The binder covered a patch of a glycosyltransferase from Alcaligenaceae where a partly hydrophobic loop lay near a helix and an exposed strand edge, with polar and charged side chains along the rim. The structures and effects on binding described here were computed, and however reasonable they seem, none was measured.

The target sequence was: MINLGIFAKAPISGHVKTRLAPAIGLDAAARLHARMVAHTLTLAHEASFEAVTLWTWPLVTDPHIIEQCHRHGFAIAVQQGQNLGQRMAYACEQASPQLIIGTDCPGITAQHLRRAAADLKAGAQVVLTPALDGGYVLIGLRQPRPEVFQDITWSSAEVLAQTRATIQNLDLQAIEYEPLWDVDRPEDLIKLREAFPALAAKLLAEITVDNAFT

The starting binder was: MAEPRIIALSKKDAKKLKKNAKKNDDDGDELEEFKAALKSKIKKFVELFKRARRDGNKEEMRKAIIILRYLLMQLKILRAILSGGDDEDDED

Predicted complex (target, then binder):
């Protein structure tokens, strides 16, 4: 009964993970992004959600991602809204309870997704996994609550604090998990290899990392 | 063979997405670049299908058809966004 929304931009060179370009180049950054999307789709399958939607912007031409979605019966939909908050609110309006994740967090596991889903099913009104950068890598809502996405300074260190303030003002029961982090900057590639060596080997296969930029 | 699961876009939502893309020049450029990439990928999978047919490889034919169905549905959605919902299959 819990719906999973996975939010990802199309893995187009020059449009994703561009802060990694000094260390690996734009083409490899797009390949890494596509591999992280594919990894996230695998986690969604392992976690056995009843309904999974890949919310893309704009859409997806990568045949491996398409085949994965087809094989697992995952839906593909274009993100709708003027900003990230409106896009997430739209996803929650389409199906509830709704769990939403991106594809940049190597620390999210199938077990983590199952725990978040179980907590929503058990009655938690909000679930959150904070990100070390001041946002979050996972949010779940038992019911549509567009207010939690309003008046947020997206792409800032204030996102989590602003979200928490709304949750408190609405007196919503929330559960927060241990903070995680996204792969965004060259130094995160070192963290990826140290914290998740097997995953890093898969994600960075045949990608040369210029250590001068890490 | 399961049906492609791509969520259809209403005319109202296509208008909103076109309006949003006009306000953000980067989004408009992304849509046009994506359209070109999508058309190129469609051509490649048509050729892969033809090769698989010549080789008698039914499994590769089936895989190519599945991908092509997704790509063609996405082209229809992308055209709807670019036209603000007034798009028809033969508009381009």
């Amino acid at each position: 009964m819990i719906n999973l929304g996975i939010f990802a931009k199309a893995p187009i060179s020059g449009h994703v993970k561009t802060r990694l370009a000094p260390a690996i180049g734009l083409d490899a950054a797009a390949r890494l992004h596509a591999r992280m999307v594919a990894h996230t789709l695998t986690l969604a399958h392992e976690a056995s959600f009843e309904a999974v939607t890949l919310w893309t912007w704009p859409l997806v031409t990568d045949p491996h991602i398409i085949e994965q979605c087809h094989r697992h019966g995952f839906a593909i939909a274009v993100q709708q809204g003027q900003n990230l908050g409106q896009r997430m609110a739209y996803a929650c309006e389409q199906a509830s309870p709704q769990l939403i994740i991106g594809t940049d967090c190597p620390g999210i596991t199938a077990q983590h997704l199952r725990r978040a889903a179980a907590d929503l099913k058990a009655g938690a009104q909000v679930v959150l996994t904070p990100a070390l950068d001041g946002g979050y890598v996972l949010i779940g809502l038992r019911q549509p609550r567009p207010e939690v996405f309003q008046d947020i300074t997206w792409s800032s260190a204030e996102v989590l604090a602003q979200t928490r303030a709304t949750i408190q003002n609405l007196d919503l029961q929330a559960i927060e998990y241990e903070p995680l982090w996204d792969v965004d900057r060259p130094e995160d590639l070192i963290k990826l290899r140290e914290a998740f060596p097997a995953l890093a080997a898969k994600l960075l296969a045949e990608i040369t990392v210029d250590n001068a930029f890490t | 063979m399961a049906e492609p699961r791509i969520i259809a876009l209403s005319k109202k939502d296509a208008k909103k997405l076109k309006k949003n893309a006009k306000k953000n020049d980067d989004d408009g450029d992304e849509l046009e670049e994506f359209k070109a990439a999508l058309k190129s990928k469609i051509k490649k999978f048509v050729e892969l299908f033809k090769r698989a047919r010549r080789d008698g490889n039914k499994e590769e034919m089936r895989k190519a058809i599945i991908i092509l169905r997704y790509l063609l549905m996405q082209l229809k959605i992308l055209r709807a966004i670019l036209s603000g919902g007034d798009d028809e299959d033969d508009e381009d």

The binder's N-terminal loop paired with the target's strand at Ile76, and its first helix lay by target Trp57, Gln80 and Gln82. Its second helix followed the target's loop from Trp57 to Thr61, and its third met target Leu59, Pro63, Ile66 and His70. Every edit was made to the binder, and each mutant was compared with the working design, the best so far.

The first mutant changed glutamine 74 to asparagine and leucine 78 to isoleucine in the third helix. Gln74 had rested on target Leu59 and Val60, hydrogen bonding to the latter's backbone, while Leu78 only grazed Leu59. The pair was expected to reduce affinity sharply. Asn74 kept only Leu59, probably being too short to reach Val60, and Ile78 remained marginal.

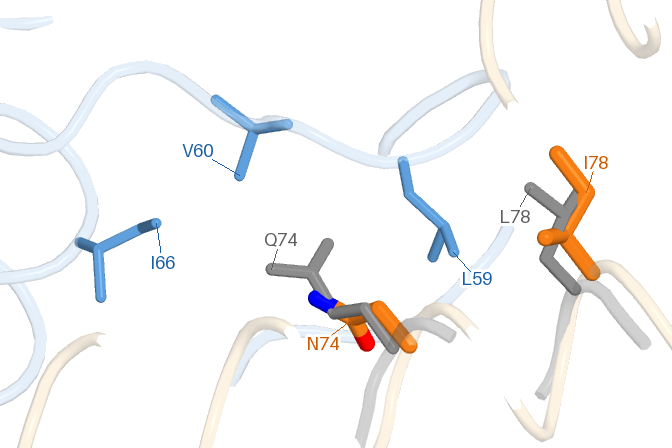
Glutamine 74 to asparagine and leucine 78 to isoleucine near target Leu59, Val60 and Ile66, with old side chains gray, new ones orange and target residues blue. Each close-up shows one of several predicted models, with close polar atoms joined by dashes; the discussion ignores those that don't recur across predictions.

Next came alanine 2 to valine and leucine 17 to tyrosine. Ala2 had brushed target His70, and Leu17, in the first helix, had nestled against Trp57 and Gln80. This mutant ranked far worse. It could not be placed reliably on the target, so crowding by the tyrosine was only a guess.

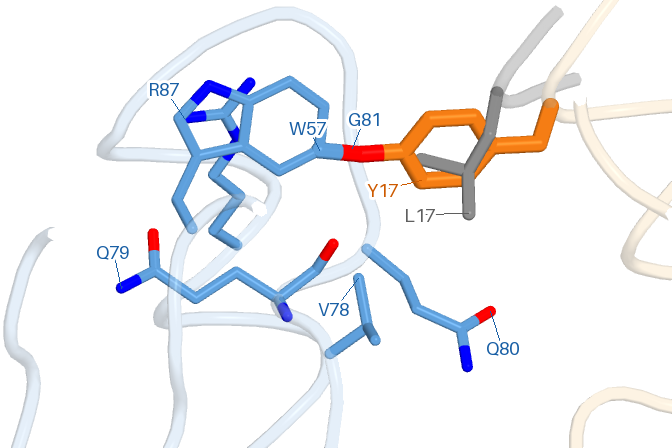
Leucine 17 to tyrosine beside target Trp57, Val78 and Gln80.

Leucine 9 to methionine was paired with tyrosine 70 to glutamine. Leu9 had skimmed target Val78 and Gln80, while Tyr70 lay against Ile66, His70 and Ile76 and hydrogen bonded to the histidine. The edits were predicted to be very harmful. No dependable complex emerged, perhaps because glutamine could not replace the ring's broad surface.

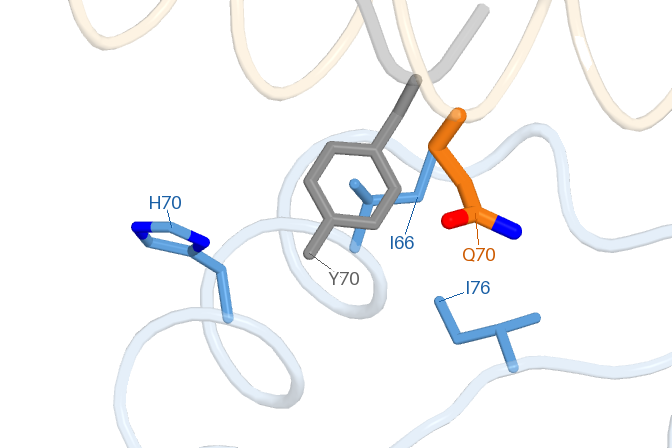
Tyrosine 70 to glutamine among target Ile66, His70 and Ile76.

Another mutant combined arginine 5 to tryptophan, aspartate 27 to methionine and lysine 41 to serine. Arg5 had touched target Gly73 and Ala75 and hydrogen bonded to the backbones of Gly73 and Ile76. In the second helix, Asp27 had met Trp57, and Lys41 had met Thr61. It came out far behind in the prediction, with a placement too uncertain to show why.

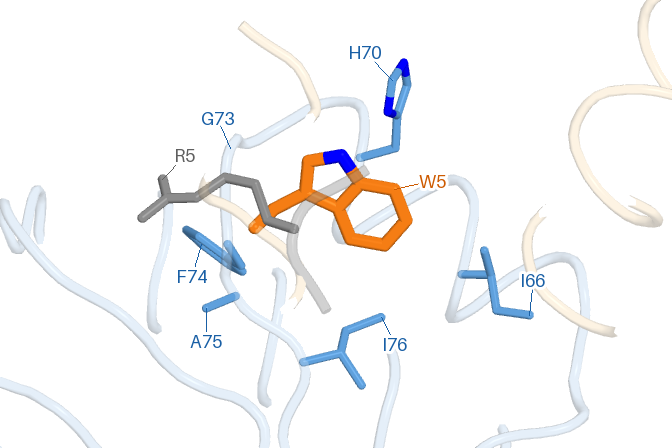
Arginine 5 to tryptophan near target Gly73, Ala75 and Ile76.

Isoleucine 6 to phenylalanine, lysine 41 to histidine and isoleucine 67 to phenylalanine followed. Ile6 had lightly touched target Ile76, Lys41 had leaned on Thr61, and Ile67 had fitted against Pro63 and Ile66. A large loss of affinity was expected. The binder found no trustworthy position, and the new rings may have been too bulky.

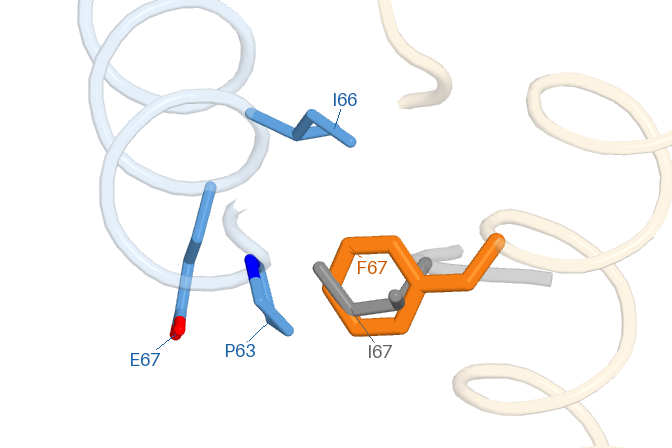
Isoleucine 67 to phenylalanine beside target Pro63, Ile66 and Glu67.

The next edits were aspartate 26 to glutamate, glutamate 33 to alanine and glutamine 74 to phenylalanine. Asp26 had no lasting partner, Glu33 had hydrogen bonded to target His15, and Gln74 had lain on Leu59 and Val60. Together they were expected to enhance affinity, and this became the working design. Glu26 formed a salt bridge with target Lys9, Ala33 settled against Ile12 and His15, and Phe74 reached beyond Leu59 and Val60 to Ile66 and Ile76. Glutamate's extra length and the ring's hydrophobic coverage plausibly outweighed the lost hydrogen bonds, though no edit could be credited alone.

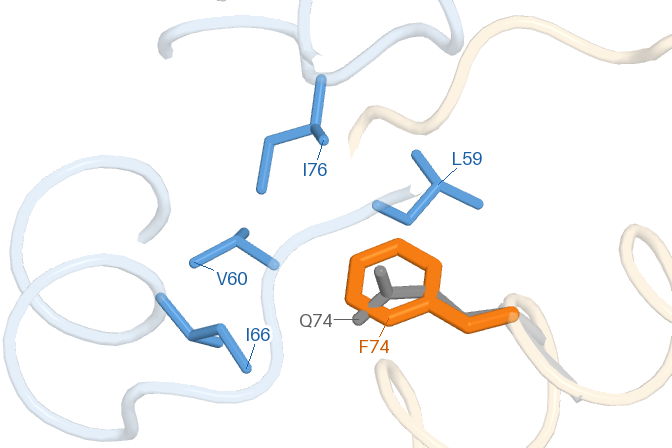
Glutamine 74 to phenylalanine among target Leu59, Val60, Ile66 and Ile76.

Onto this design went isoleucine 6 to phenylalanine, asparagine 20 to arginine and leucine 38 to isoleucine. Ile6 had grazed target Ile76, Asn20 had hydrogen bonded to Gln82, and Leu38 had touched Thr61. The mutant ranked much worse. Phe6 met target Leu59 and Ile76, Ile38 kept Thr61, and Arg20 lay on Trp57 and bonded to the Gly81 backbone, near the like charge of Arg87. Salt bridges from binder Glu26 to Lys9 and binder Asp27 to Arg87 disappeared, which may have outweighed the gains.

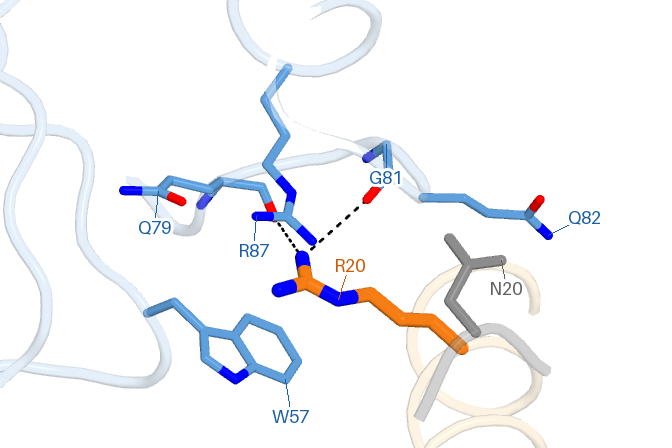
Asparagine 20 to arginine near target Trp57, Gly81, Gln82 and Arg87.

Leucine 9 to methionine returned with asparagine 20 to phenylalanine and aspartate 27 to isoleucine. Leu9 had been just within reach of target Val78 and Gln80, Asn20 had bonded to Gln82, and Asp27 had touched Trp57 and paired with Arg87. The prediction put this mutant far behind. Met9 sat more firmly on its neighbours, while Phe20 kept Gln82 and Ile27 kept Trp57. Neither could supply the old polar bonds, and binder Glu26 lost Lys9, suggesting a poor trade at this polar rim.

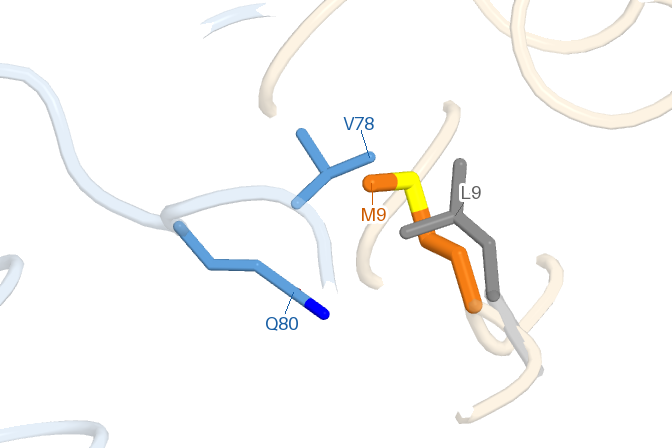
Leucine 9 to methionine beside target Val78 and Gln80.

Asparagine 24 to histidine was then tried with aspartate 27 to isoleucine and phenylalanine 74 to valine. Asn24, in a loop, had brushed target Gln82, Asp27 had engaged Trp57 and Arg87, and Phe74 had spanned Leu59, Val60, Ile66 and Ile76. The combination was predicted to be severely harmful. Its position on the target was unresolved, but valine was probably too small to cover that patch.

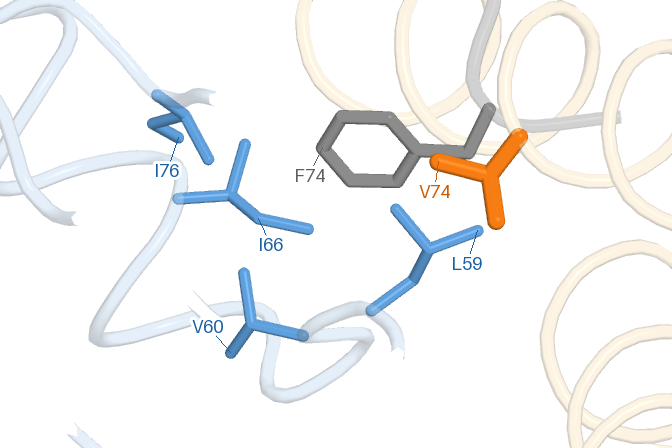
Phenylalanine 74 to valine among target Leu59, Val60, Ile66 and Ile76.

A related mutant carried isoleucine 7 to serine, aspartate 27 to tyrosine and phenylalanine 74 to isoleucine. Ile7 had covered target Ala75 and Ala77 while pairing with the Ile76 backbone, and the other two had the partners just described. Affinity was expected to fall steeply. Again no reliable complex formed, possibly because hydrophobic surface was removed at both the strand and the central patch.

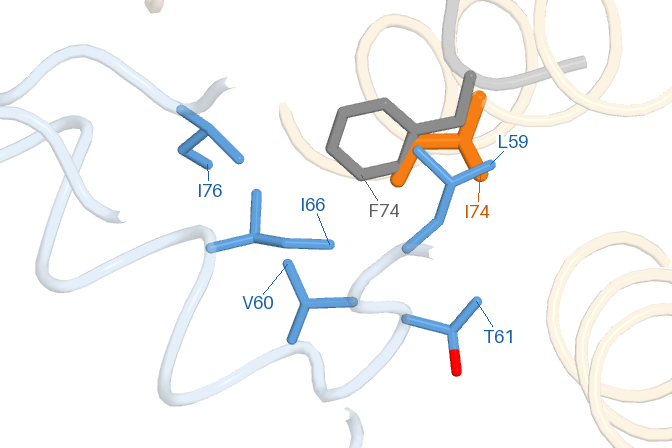
Phenylalanine 74 to isoleucine near target Leu59, Val60, Ile66 and Ile76.

Arginine 5 to tyrosine, isoleucine 6 to leucine and asparagine 20 to glutamine came next. Arg5 and, faintly, Ile6 had lined the target's strand, and Asn20 had held Gln82. This mutant ranked worse. Tyr5 kept the backbone pairing but lost target Ala75 and the Gly73 hydrogen bond. Leu6 met Ile76, and Gln20 moved onto Trp57 and bonded to the Gln79 and Gly81 backbones. Those gains apparently did not cover the losses, which again included binder Glu26's salt bridge.

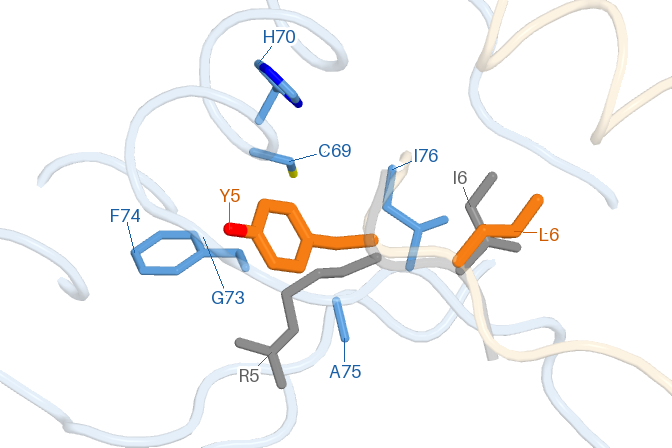
Arginine 5 to tyrosine and isoleucine 6 to leucine along target Gly73, Ala75 and Ile76.

Arginine 5 to proline and isoleucine 6 to lysine altered the same stretch along target Gly73 to Ile76, together with glutamate 26 to tyrosine at the partner of Lys9. The result came out far behind in the prediction. Pro5 touched target His70 instead, Lys6 made only glancing contact, and Tyr26 traded the salt bridge for His15 and Pro58. Both Pro5 and binder Ile7 lacked the backbone bonds to Ile76. Proline has no amide hydrogen and probably disrupted the pairing.

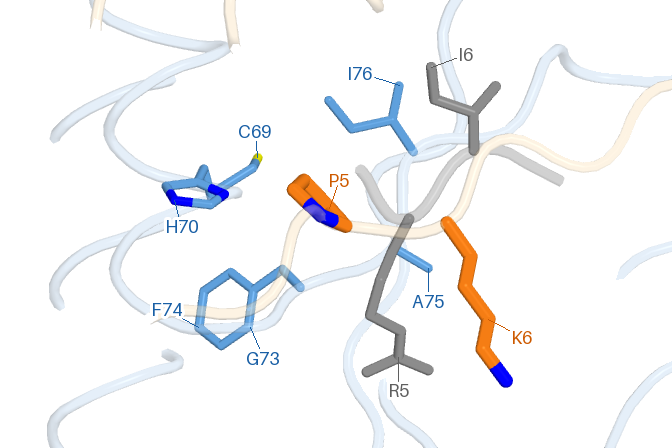
Arginine 5 to proline and isoleucine 6 to lysine near target His70, Ala75 and Ile76.

Aspartate 27 to leucine was combined with isoleucine 77 to phenylalanine. Asp27 had contacted target Trp57 and Arg87, and Ile77, in the third helix, had rested on Leu59. They were expected to reduce affinity greatly. Leu27 kept only Trp57, Phe77 hardly reached Leu59 or Val78, and the binder shifted, losing contacts with target Ala75, Ala77 and Gln80. The ring may not have fitted where isoleucine had.

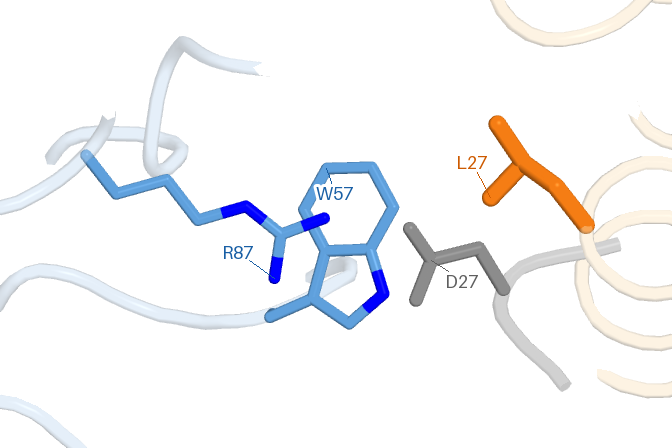
Aspartate 27 to leucine beside target Trp57 and Arg87.

Arginine 5 to asparagine was joined by asparagine 20 to arginine. Arg5 had bonded to the target's Gly73 and Ile76 backbones, and Asn20 to Gln82. The pair was predicted to be helpful and was carried into the working design. Asn5 preserved both bonds and touched target Phe74 and Ala75. Arg20 lay on Trp57, and the backbone of binder Lys16 now bonded to Gln82. A closer fit at the strand may have helped, despite Arg20's nearness to target Arg87 and the loss of binder Asp27's salt bridge. Arg20 had also appeared in a much poorer mutant, so its value was unclear.

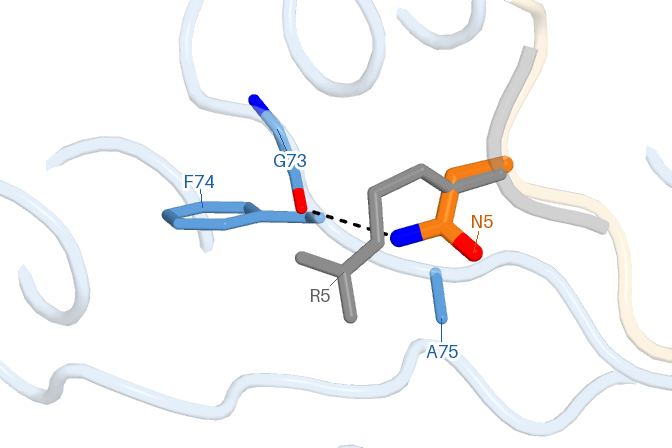
Arginine 5 to asparagine beside target Gly73, Phe74 and Ala75.

Leucine 38 to histidine and isoleucine 77 to arginine replaced residues that had touched target Thr61 and Leu59, respectively. The mutant ranked far worse. No convincing placement was found, though polar or charged groups would plausibly be costly to bury against this loop.

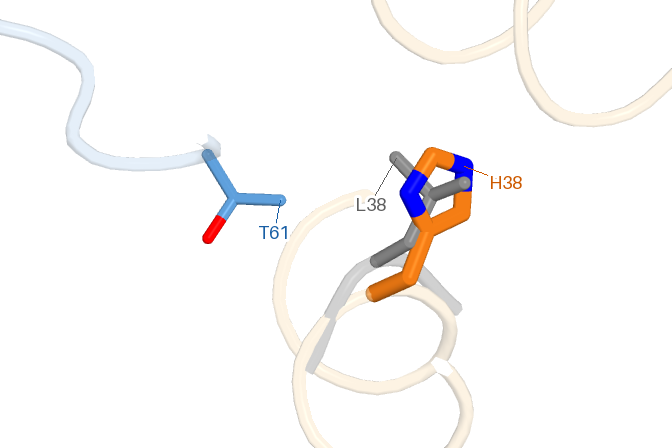
Leucine 38 to histidine beside target Thr61.

Phenylalanine 34 to glutamine came with tyrosine 70 to histidine. Phe34 had covered target Pro58, Leu59 and Thr61, and Tyr70 had met Ile66, His70 and Ile76. These edits were predicted to be harmful. Gln34 kept its neighbours and added a bond to the Leu59 backbone, while the binder's new histidine lost Ile76 and the bond to target His70. Smaller, more polar side chains probably covered these surfaces less well.

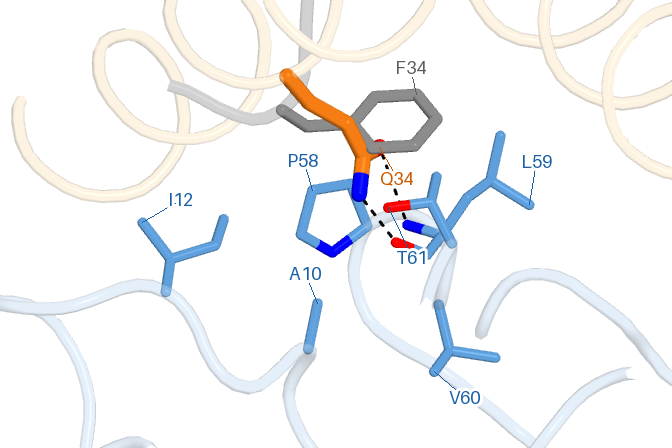
Phenylalanine 34 to glutamine against target Pro58, Leu59 and Thr61.

Arginine 20 to isoleucine was tested with phenylalanine 74 to serine. Arg20 had lain on target Trp57 near Arg87, and Phe74 on Leu59, Ile66 and Ile76. This mutant came out behind in the prediction. Ile20 moved to target Gly81 and Gln82, and binder Glu26 lost its salt bridge. Ser74 kept Leu59 and bonded to the Val60 backbone but reached neither isoleucine, suggesting that this bond was a poor substitute for the ring.

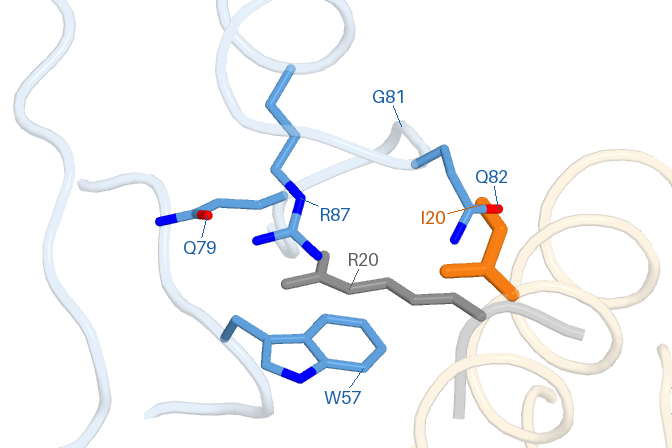
Arginine 20 to isoleucine near target Trp57, Gly81, Gln82 and Arg87.

The best design overall carried arginine 5 to asparagine, asparagine 20 to arginine, aspartate 26 to glutamate, glutamate 33 to alanine and glutamine 74 to phenylalanine. It ranked better than the start, and its interface was modelled with confidence.

Its sequence was: MAEPNIIALSKKDAKKLKKRAKKNDEDGDELEAFKAALKSKIKKFVELFKRARRDGNKEEMRKAIIILRYLLMFLKILRAILSGGDDEDDED

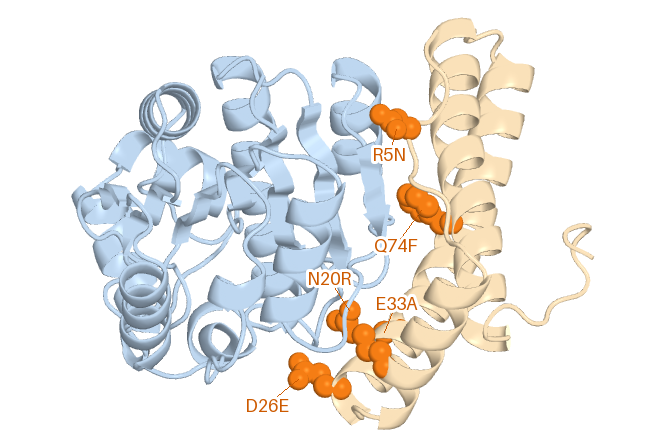
The final complex, with the target pale blue, the binder pale orange and the side chains that differ from the start as orange spheres.

Because edits always came in groups, the lessons for single positions remained inferences. The predictions favored a hydrophobic centre, with binder Phe74 spanning target Leu59, Ile66 and Ile76, binder Tyr70 against target His70, and binder Phe34 over target Pro58 to Thr61. Aliphatic side chains at binder positions 17, 38, 67 and 77 surrounded them. Along the target's strand, the predictions favored intact backbone pairing through binder Asn5 and Ile7, with a polar residue at position 5 able to bond to target Gly73. At the rim, they favored binder Glu26 and Glu30 facing target Lys9, and binder Asp27 beside target Trp57. They argued against shrinking the central aromatics, putting proline in the paired stretch, placing polar groups at binder positions 38 and 77, and replacing the rim's acids with hydrophobic residues.